User: The target is NrdH-redoxin from Micrococcaceae, and the binder is a 64-residue minibinder.
Target sequence: MTINLYTPAEGCVQCNATIRTLDKLGVKYNKFTADPAEDVDGLLGEAIRERAAQGNLGQQFPFVQIFNEEHELTAEWCGNRPDMIATHVQAAL
Starting binder sequence: NELEERLERIKAMRARDIKKLREKIEKAKDEEEKEQLKKELEAMSNLFRLIIEAIEAKMKEQQQ

Co-folded model of the target and the binder:
Amino acid sequence: MTINLYTPAEGCVQCNATIRTLDKLGVKYNKFTADPAEDVDGLLGEAIRERAAQGNLGQQFPFVQIFNEEHELTAEWCGNRPDMIATHVQAAL
Amino acid sequence: NELEERLERIKAMRARDIKKLREKIEKAKDEEEKEQLKKELEAMSNLFRLIIEAIEAKMKEQQQ
Repeated sequence: MTINLYTPAEGCVQCNATIRTLDKLGVKYNKFTADPAEDVDGLLGEAIRERAAQGNLGQQFPFVQIFNEEHELTAEWCGNRPDMIATHVQAAL
Repeated sequence: NELEERLERIKAMRARDIKKLREKIEKAKDEEEKEQLKKELEAMSNLFRLIIEAIEAKMKEQQQ
């Protein structure tokens, strides 16, 4: 199981809450930051927002994606969603 | 058009970032570090794949 997080460069209360929950579960995750040093002209962040809009996920960070061992997407959401973490991360342990 | 330009720029970003990460993997001397970098490369590849798919789906939708 692979967990990807996309966060803003500066403080994000929902991101911190999500990370705390994942840390309590003892799971590893890959954190990608939408900041000017890594995302020139905000290109990646804009594309992420478009994907979230296409899926009706909302626009709140973090953007979260869960992949199985075959690298297939099994869940994605925006914002701090303890219910989604319980369903798609904790239950899959 | 705008979506085509975004797609080309995203693909260029993918190529640059994947190349940079592969170079880090080649230079890594610690096996544990190398394995962590390979996991990061896989995660990055999954990210760009899904982002590119979303842009391509939007382009197909506009071709009606």
Every structure here, and every rise, fall or flat result, is a computed estimate, not a measurement. The first candidate changes Arg9 to Phe and Ala54 to Leu. In the parent sequence, Arg9 on helix 1 forms a salt bridge with the target's Asp41 and lies against its Leu43. Ala54 on helix 2 touches the target's Arg51, and its backbone hydrogen-bonds to the target's Gln54. Which direction does predicted binding move with this double mutation?

Advisor: Downward, by a plain margin, so the parent sequence stays as it was. The model finds no reliable placement for this candidate, so new contacts can't be read. Phe9 cannot keep the charge pairing with Asp41, which may contribute, but Leu54 could be equally responsible.

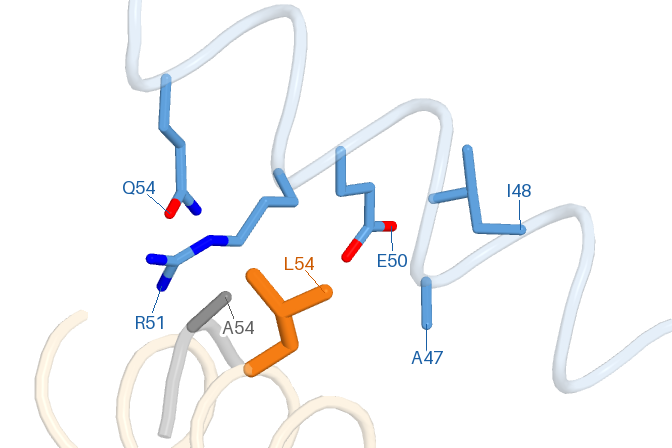
Close-up of Ala54 to Leu, with the old side chain in gray, the new one in orange and the target's Ala47, Ile48, Glu50, Arg51 and Gln54 in blue. Only one of the repeated predictions is pictured each time, with dashes for its possible hydrogen bonds; the text follows the consensus of the predictions, so the two can differ.

User: Next, Ala28 to Thr and Leu47 to Met. Ala28 is in the loop between the helices and has no steady contact with the target. Leu47, on helix 2, nestles among the target's Tyr6, Phe32 and Leu44. Is predicted binding gained or reduced?

Advisor: Gained, and by a large margin. Both mutations carry forward into the parent sequence. Met47 keeps all three of Leu47's contacts, and Thr28 still touches nothing steadily. The binder's pose shifts, though: Ile10 and Met13 now reach the target's Val40, and Leu50 reaches Tyr6, while Arg9 and Met13 leave Leu43 and Met44 leaves Phe32. Met's flexible, unbranched chain may allow this better seating, but the contacts don't prove it.

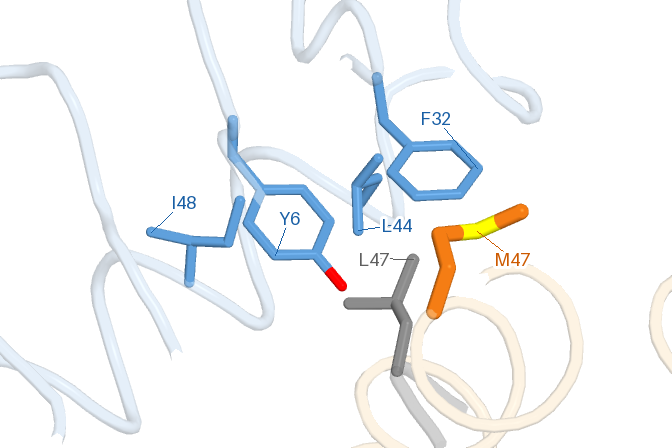
Close-up of Leu47 to Met beside the target's Tyr6, Phe32, Leu44 and Ile48.

User: Should Leu50 to Ala with Lys58 to Arg be avoided? Leu50, on helix 2, now touches the target's Tyr6, Phe63 and Gln65. Lys58, further along the same helix, forms salt bridges with the target's Glu46 and Glu50.

Advisor: Yes, predicted binding drops sharply, and the parent sequence is unchanged. No trustworthy pose emerges, so the new contacts are unknown. Arg58 would keep the positive charge, whereas Ala50 is much smaller than Leu and probably leaves the surface around Tyr6 poorly covered. That makes Ala50 the likelier problem, though the pair was not separated.

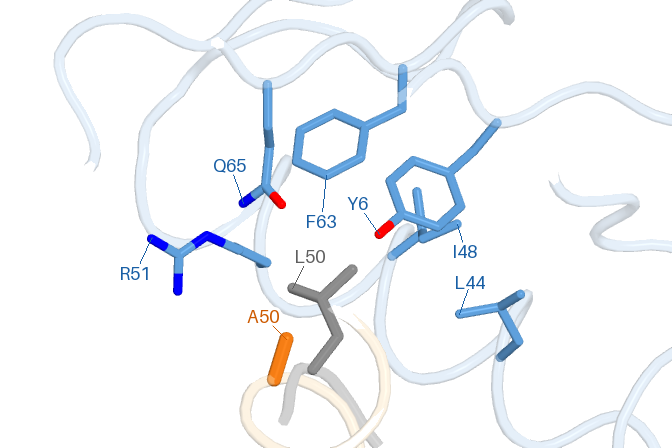
Close-up of Leu50 to Ala, laid onto the earlier design's pose, with the target's Tyr6, Leu44, Ile48, Arg51, Phe63 and Gln65.

User: What about Leu50 to Ile, together with Ala54 to Arg? Leu50 has the contacts just described, and Ala54 now rests on the target's Ala47. Which direction does predicted binding move?

Advisor: Downward again, and far. The parent sequence stands. Here too the model gives no dependable pose. Ile is as nonpolar as Leu and about the same size, so lost greasiness can't explain the result. Ile's different branching may fit poorly, or Arg54 may be at fault; the prediction doesn't say which.

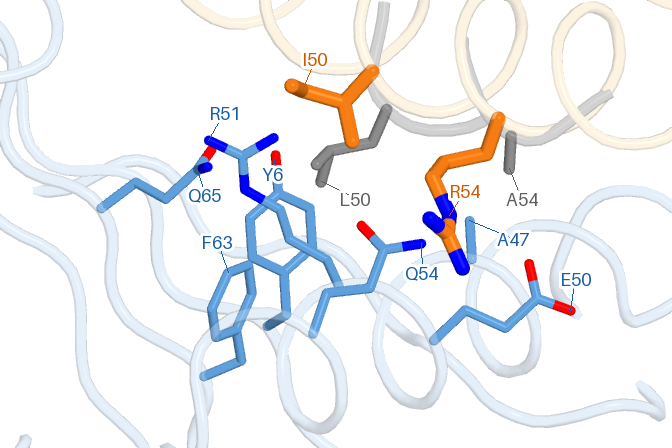
Close-up of Leu50 to Ile and Ala54 to Arg, laid onto the earlier design's pose, with the target's Tyr6, Ala47, Glu50, Arg51, Gln54, Phe63 and Gln65.

User: The next candidate has Arg6 to Lys and Lys58 to Glu. Arg6, on helix 1, lies against the target's Leu43, and Lys58 still pairs with Glu46 and Glu50. Is predicted binding gained or reduced?

Advisor: Reduced, by a large margin, so neither mutation is kept. Lys6 makes only faint contact with Leu43 and Glu46, and Glu58 sits close to the target's Glu50. The pose moves: Ile10 and Met13 lose Val40, and Glu42 loses its hydrogen bond to His71. Leu50 picks up Phe67 and Leu73, and Ile51 picks up Ala47, without rescuing the score. Repulsion between the two negative charges is a likely contributor.

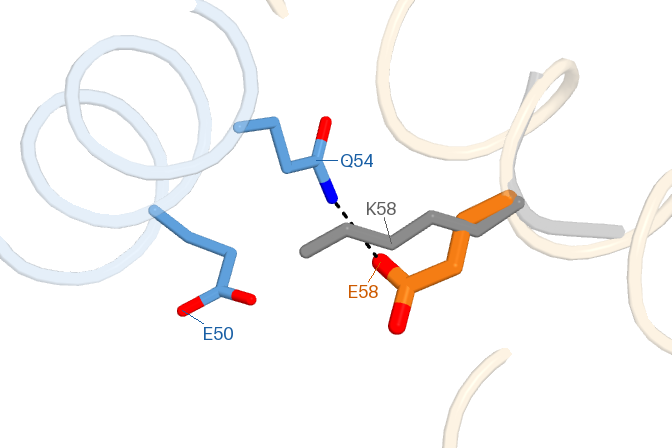
Close-up of Lys58 to Glu, with the old binder laid onto the new pose, near the target's Glu50 and Gln54.

User: Should Ala43 to Gly with Ala54 to Tyr be avoided? Ala43, on helix 2, has a backbone hydrogen bond to the target's Asn4 and touches Asn30 and Phe32. Ala54 has only its contact with Ala47.

Advisor: No, the pair plainly boosts predicted binding, and both mutations join the parent sequence. Gly43 keeps the backbone hydrogen bond but gives up the contacts with Asn30 and Phe32. Tyr54 hydrogen-bonds to the target's Glu46 and covers Glu46, Ala47 and Glu50. Elsewhere, Lys39 gains a backbone hydrogen bond to Asn30, Glu42 reaches Thr2 and Ile55 reaches Leu43, while Leu50 leaves Phe63 and Lys58 loses both salt bridges. Tyr's large, partly polar ring probably helps, but Gly43 can't be ruled out as a contributor.

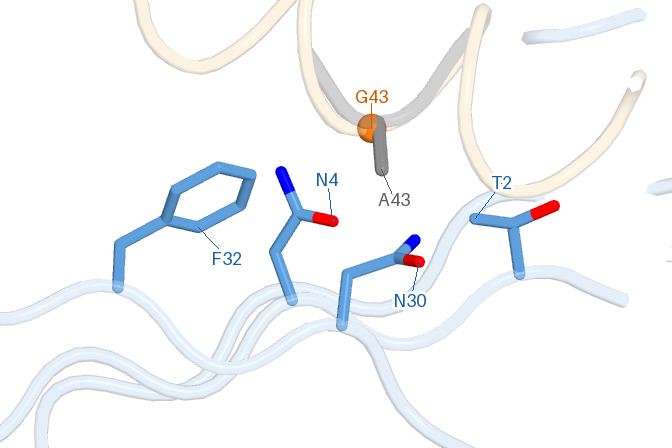
Close-up of Ala43 to Gly near the target's Thr2, Asn4, Asn30 and Phe32.

User: From that new parent, take Glu40 to Gln and Tyr54 to Pro. Glu40, on helix 2, only grazes the target's Asn30, while Tyr54 has the contacts you just listed. Which direction does predicted binding move?

Advisor: Downward, and far; the parent sequence is kept. Pro54 has no steady contact with the target, and Gln40 merely grazes Asn30, Lys31 and Phe32. The pose shifts, with Arg6 trading Leu43 for a salt bridge with Glu50, Ile10 losing Leu43 and Gln36 losing Lys28. Met13 gains Leu43 and Leu50 gains Phe67. Proline tends to disrupt helices and has no aromatic ring, so it is the likelier cause.

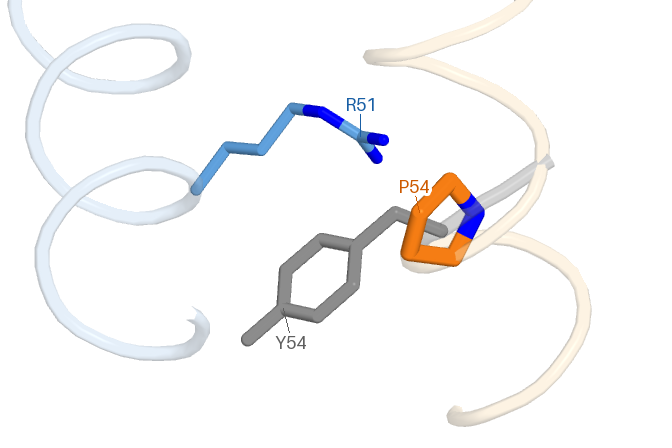
Close-up of Tyr54 to Pro, with the old binder laid onto the new pose, near the target's Arg51.

User: Now Glu40 to His and Leu50 to Gln. Glu40 still grazes Asn30, and Leu50 now touches only the target's Tyr6. Is predicted binding gained or reduced?

Advisor: Reduced, heavily, and the parent sequence stays. His40 gains contact with the target's Phe32. Gln50 hydrogen-bonds to the target's Gln65 but no longer covers Tyr6, and the pose shifts. A polar side chain probably suits this spot less well than a nonpolar one, even with a hydrogen bond in return, although His40 is not cleared.

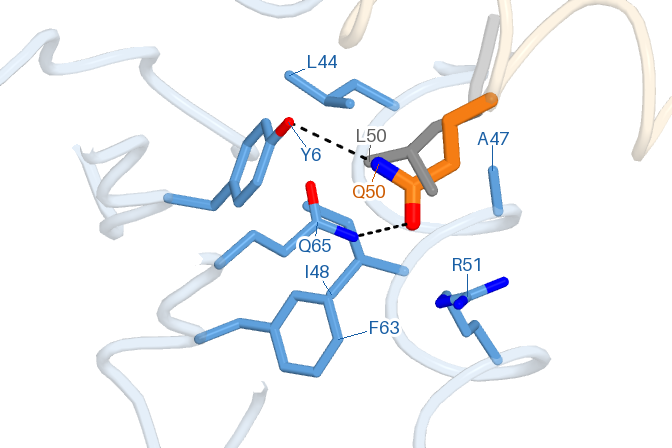
Close-up of Leu50 to Gln with the target's Tyr6, Leu44, Ala47, Ile48, Arg51, Phe63 and Gln65.

User: Should Ile10 to Val with Glu42 to Gln be avoided? Ile10, on helix 1, touches the target's Val40 and Leu43. Glu42, on helix 2, hydrogen-bonds to Thr2 and His71 and lies against both.

Advisor: Not necessarily; the pair is predicted to be about neutral, and the parent sequence is retained. Val10 holds Val40 but not Leu43. Gln42 stays against His71 but loses both hydrogen bonds and Thr2. Lys39 now touches Thr2 but gives up its backbone hydrogen bond to Asn30, while Ile51 reaches Val40 and Tyr54 reaches Leu43. Those new contacts may offset the losses.

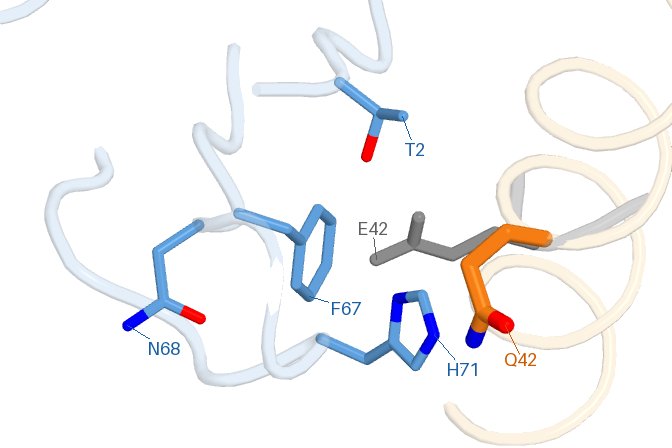
Close-up of Glu42 to Gln with the target's Thr2, Phe67, Asn68 and His71.

User: Next come Arg6 to Phe and Gly43 to Asn. Arg6 rests on the target's Leu43, and Gly43 provides the backbone hydrogen bond to Asn4. Which direction does predicted binding move?

Advisor: Downward, by a large margin, with no change to the parent sequence. The model can't place this candidate with confidence, so no contacts can be compared. Asn is bulkier than Gly and may crowd the close backbone approach at position 43, but losing Arg6 could matter just as much.

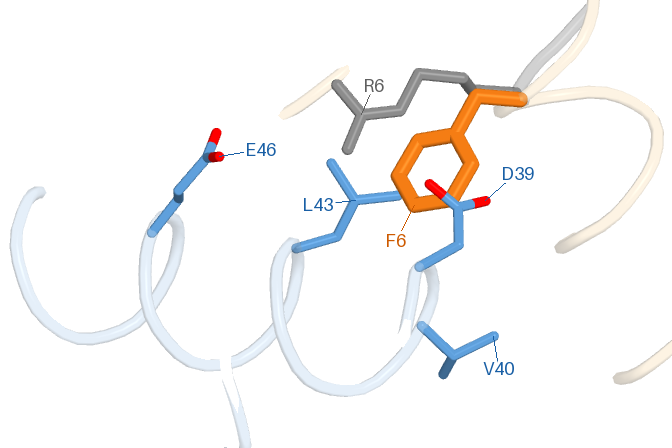
Close-up of Arg6 to Phe, laid onto the earlier design's pose, with the target's Asp39, Val40, Leu43 and Glu46.

User: Consider Asn46 to Thr and Leu50 to Tyr, both on helix 2. Asn46 touches the target's Phe67, and Leu50 touches Tyr6. Is predicted binding gained or reduced?

Advisor: Reduced, by a wide margin, so the parent sequence holds. Tyr50 actually touches more: Tyr6, Ile48, Arg51 and Gln65, with a hydrogen bond to Gln65. Thr46 has only weak contacts with Asn4, Tyr6, Gln65 and Phe67. Meanwhile Gly43 loses its backbone hydrogen bond to Asn4 and Glu42 leaves Thr2, though Tyr54 gains Leu43. Tyr50's extra bulk may disturb its neighbors.

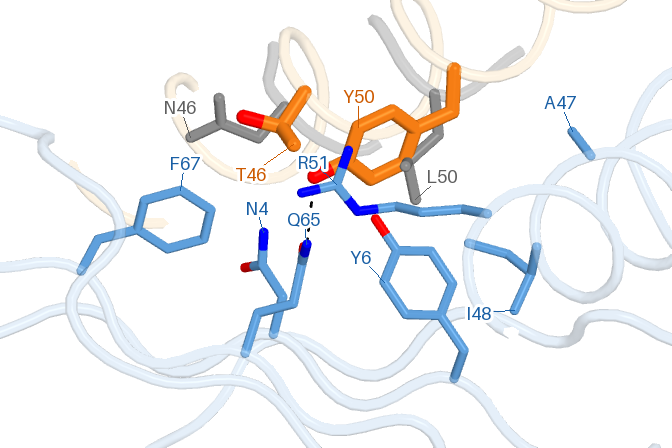
Close-up of Leu50 to Tyr and Asn46 to Thr with the target's Asn4, Tyr6, Ala47, Ile48, Arg51, Gln65 and Phe67.

User: Should Glu40 to Gln with Met47 to Lys be avoided? Glu40 grazes Asn30, and Met47 touches the target's Tyr6, Phe32 and Leu44.

Advisor: Not necessarily; predicted binding stays about level, and the parent sequence is kept. Lys47 preserves all three contacts, and Gln40 still grazes Asn30. The long hydrocarbon part of Lys can probably cover nonpolar neighbors much as Met does. The result also makes Gln40 a less likely culprit in the earlier pairing with Pro54.

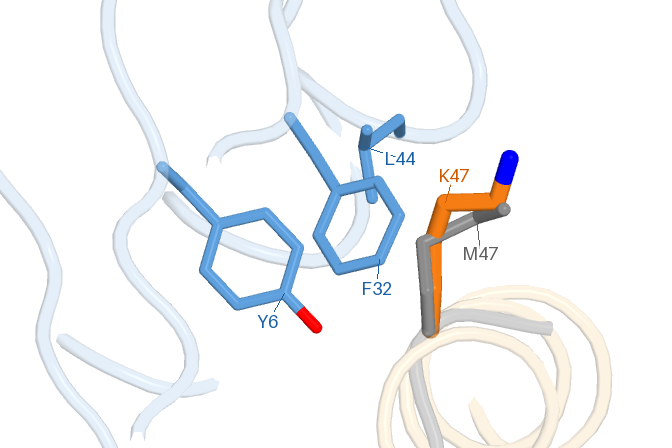
Close-up of Met47 to Lys with the target's Tyr6, Phe32 and Leu44.

User: How about Arg6 to Met and Tyr54 to Arg? Arg6 lies on Leu43, while Tyr54 hydrogen-bonds to Glu46 and covers Glu46, Ala47 and Glu50. Which direction does predicted binding move?

Advisor: Downward, sharply, and the parent sequence remains. Arg54 forms a salt bridge with the target's Glu50 and both touches and hydrogen-bonds to its Gln54. Met6 has no steady contact. Glu42 loses Thr2 entirely, and Leu50 loses Tyr6. The new charge pairing apparently doesn't make up for the lost aromatic surface and the other contacts, though Met6 may share the blame.

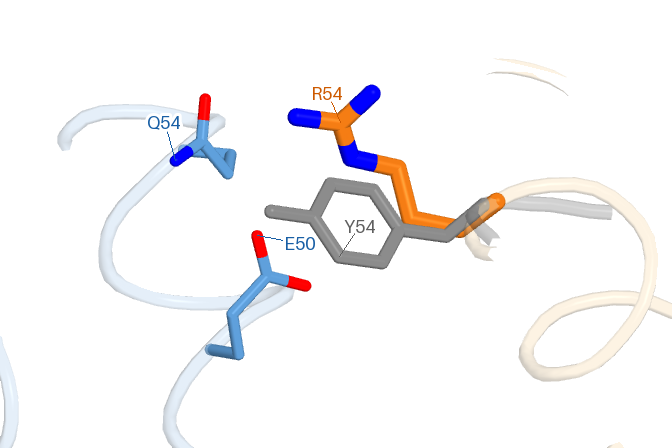
Close-up of Tyr54 to Arg, with the old binder laid onto the new pose, near the target's Glu50 and Gln54.

User: Then Asn46 to Tyr and Tyr54 to Asp. Asn46 touches Phe67, and Tyr54 has the same contacts as before. Is predicted binding gained or reduced?

Advisor: Reduced, plainly, so the parent sequence is unchanged. Tyr46 covers the target's Thr2, Phe67 and His71 and hydrogen-bonds to His71. Asp54 forms a salt bridge with Arg51. As the pose shifts, Arg6 swaps Leu43 for a salt bridge with Glu50, Arg9 gains Leu43, and Arg16's side chain hydrogen-bonds to Glu38's backbone. Gln36 loses Lys28, and Glu42 loses its hydrogen bond to Thr2. A negative Asp54 is probably a poor match for a patch containing Glu46 and Glu50.

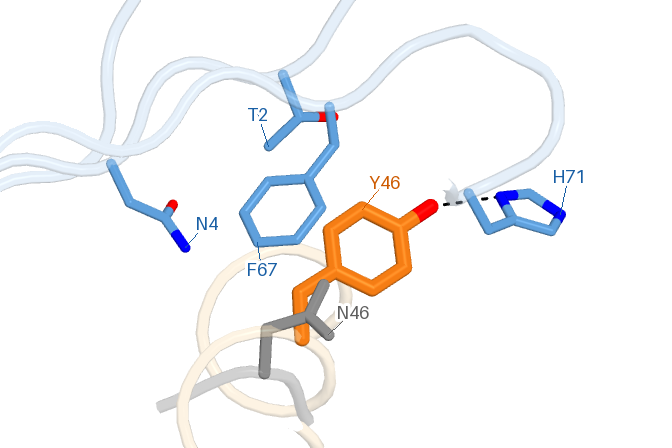
Close-up of Asn46 to Tyr with the target's Thr2, Asn4, Phe67 and His71.

User: Should Arg9 to Asn with Glu40 to Asn be avoided? In the current parent sequence Arg9 has no steady contact with the target, and Glu40 grazes Asn30.

Advisor: Not necessarily; the prediction is about neutral, and the parent sequence stays. Asn9 still has no steady contact, and Asn40 still only grazes Asn30. Met47 and Ile51 each gain Val40. With so little contact at either mutated position, a small effect is unsurprising.

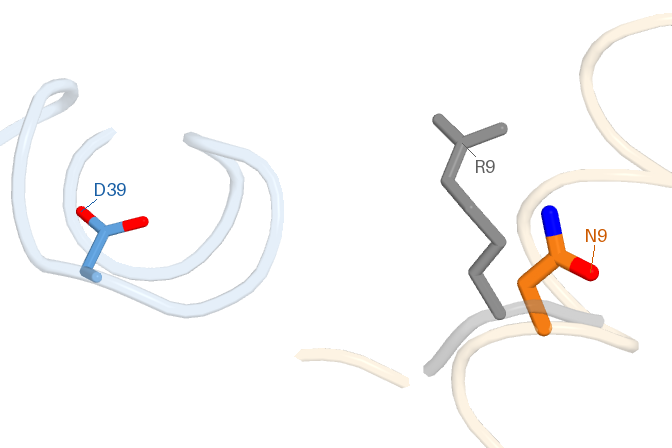
Close-up of Arg9 to Asn near the target's Asp39.

User: Next, Met13 to Phe on helix 1 and Ile55 to Leu on helix 2. Met13 touches the target's Val40, and Ile55 touches its Leu43. Which direction does predicted binding move?

Advisor: Nowhere much; it stays about flat, and the parent sequence is kept. Phe13 holds Val40 and Leu55 holds Leu43, while Met47 and Ile51 also reach Val40. Each mutation replaces one nonpolar side chain with another, which probably explains the tolerance.

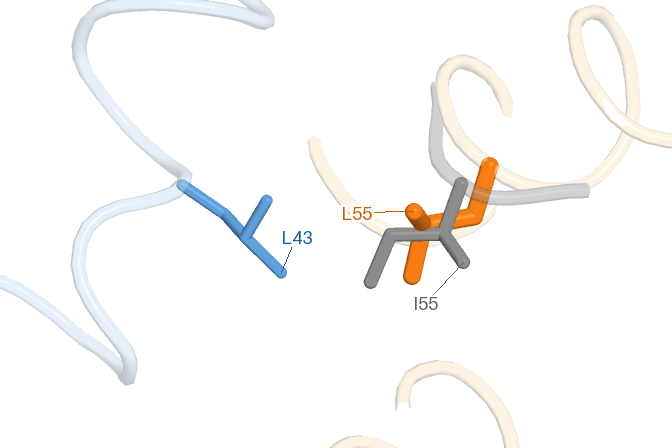
Close-up of Ile55 to Leu near the target's Leu43.

User: Now Glu42 to Asp and Leu50 to Met. Glu42 hydrogen-bonds to Thr2 and His71 and touches both; Leu50 touches Tyr6. Is predicted binding gained or reduced?

Advisor: Neither; it is about unchanged, so the parent sequence stands. Asp42 reproduces every Glu42 contact. Met50 keeps Tyr6 and adds Ile48, Arg51 and Phe63. Keeping the negative charge at 42 and a nonpolar chain at 50 probably preserves what matters, although the extra contacts bring no predicted gain.

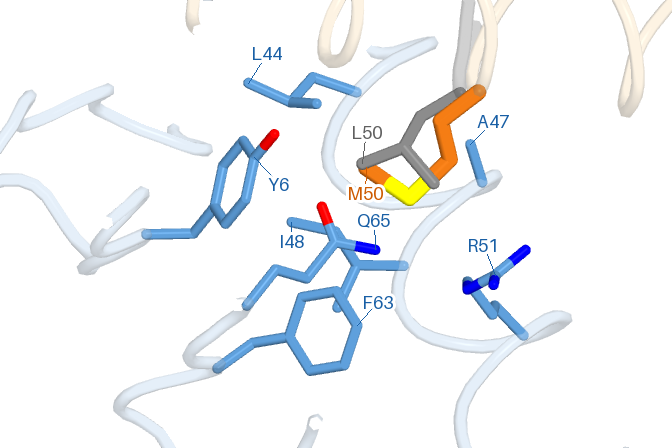
Close-up of Leu50 to Met with the target's Tyr6, Leu44, Ala47, Ile48, Arg51, Phe63 and Gln65.

User: Should Glu42 to Ser with Ile51 to Tyr be avoided? Glu42 has the contacts just given, and Ile51, on helix 2, touches the target's Leu43 and Leu44.

Advisor: Yes, predicted binding falls a long way, and the parent sequence is retained. Ser42 keeps only the hydrogen bond to His71. Tyr51 stays on Leu43 and Leu44 and adds hydrogen bonds to Asp39 and Asp41, but Ile10 loses Leu43. Tyr's bulk may strain the packing between the helices and the target, while Ser42's shorter reach may also cost something.

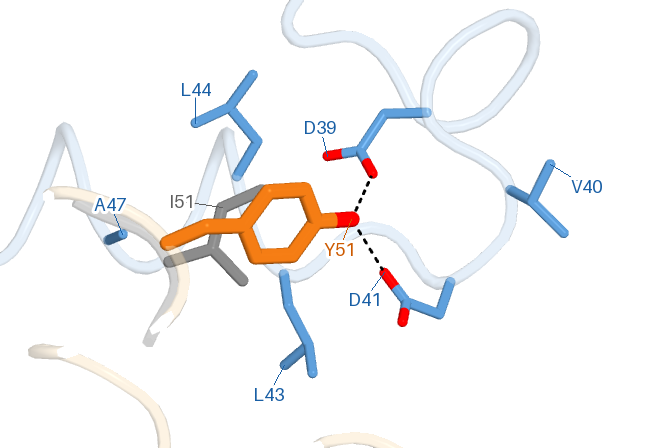
Close-up of Ile51 to Tyr with the target's Asp39, Val40, Asp41, Leu43, Leu44 and Ala47.

User: And Glu42 to Lys with Leu50 to Tyr? The old contacts are again Thr2 and His71 for Glu42, and Tyr6 for Leu50. Which direction does predicted binding move?

Advisor: Downward, and far, so the parent sequence is not replaced. Lys42 touches His71 but loses both hydrogen bonds and Thr2. Tyr50 touches only Arg51 and no longer meets Tyr6. Lys42 reverses the charge and Tyr50 adds bulk; either could be responsible.

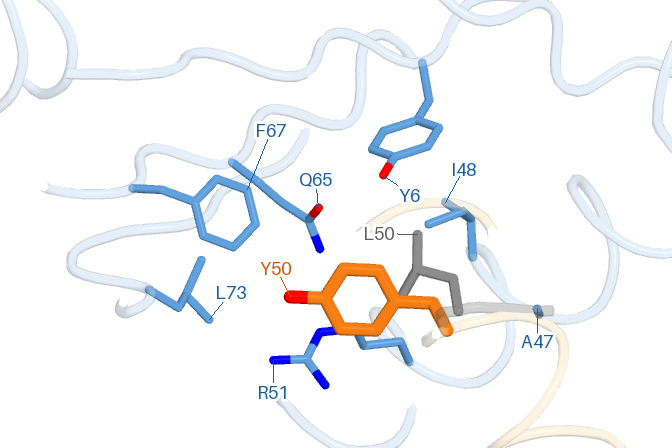
Close-up of Leu50 to Tyr with the target's Tyr6, Ala47, Ile48, Arg51, Gln65, Phe67 and Leu73.

User: Which sequence is best overall, and what does this target want from a binder?

Advisor: The best is the parent sequence that has stood since Gly43 and Tyr54 came in. It differs from the start by Thr28, Gly43, Met47 and Tyr54, and is predicted to bind far better.
Best binder sequence: NELEERLERIKAMRARDIKKLREKIEKTKDEEEKEQLKKELEGMSNMFRLIIEYIEAKMKEQQQ

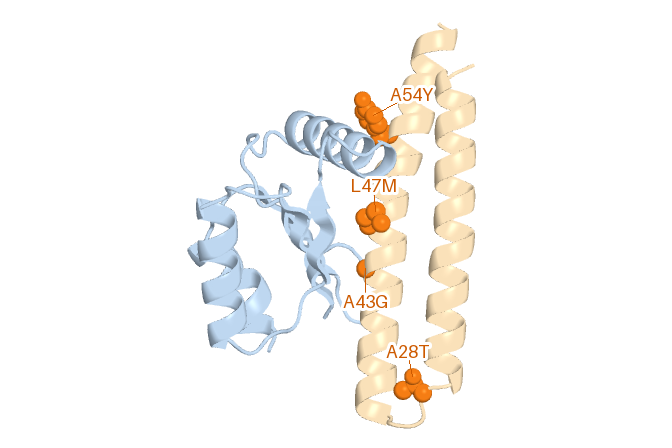
The whole complex, with the target in pale blue, the binder in pale orange and the side chains that differ from the start as orange spheres.

The predictions favor a nonpolar face on the binder, edged with a few polar contacts. Position 50, against the target's Tyr6, wants Leu or Met; Ala, Ile, Gln and Tyr all appear in pairs that fall far. Position 47 wants a long, flexible chain, with Met or Lys covering Tyr6, Phe32 and Leu44. Positions 10, 13 and 55 accept nonpolar swaps around Val40 and Leu43. Ile51 belongs to the same face, and Tyr there coincides with a large loss.

Position 54 favors Tyr beside Glu46, Ala47 and Glu50; Pro, Arg and Asp all accompany losses. Position 42 favors Glu or Asp near Thr2 and His71. Gln passes in one neutral pair, while Ser and Lys appear in poor ones. Gly43 suits the close backbone contact with Asn4, and Asn is a doubtful replacement. Arg6 and Asn46 are best kept, since every change there came with a loss, though never alone. Positions 9 and 40 look freer in the current pose.

What to avoid, then, is bulk or polarity at 50, proline at 54 and a negative charge at 58 near Glu50. Extra contacts alone are no guide, as Tyr50 and Tyr51 show. Since the mutations were paired, most of these lessons remain likely rather than settled.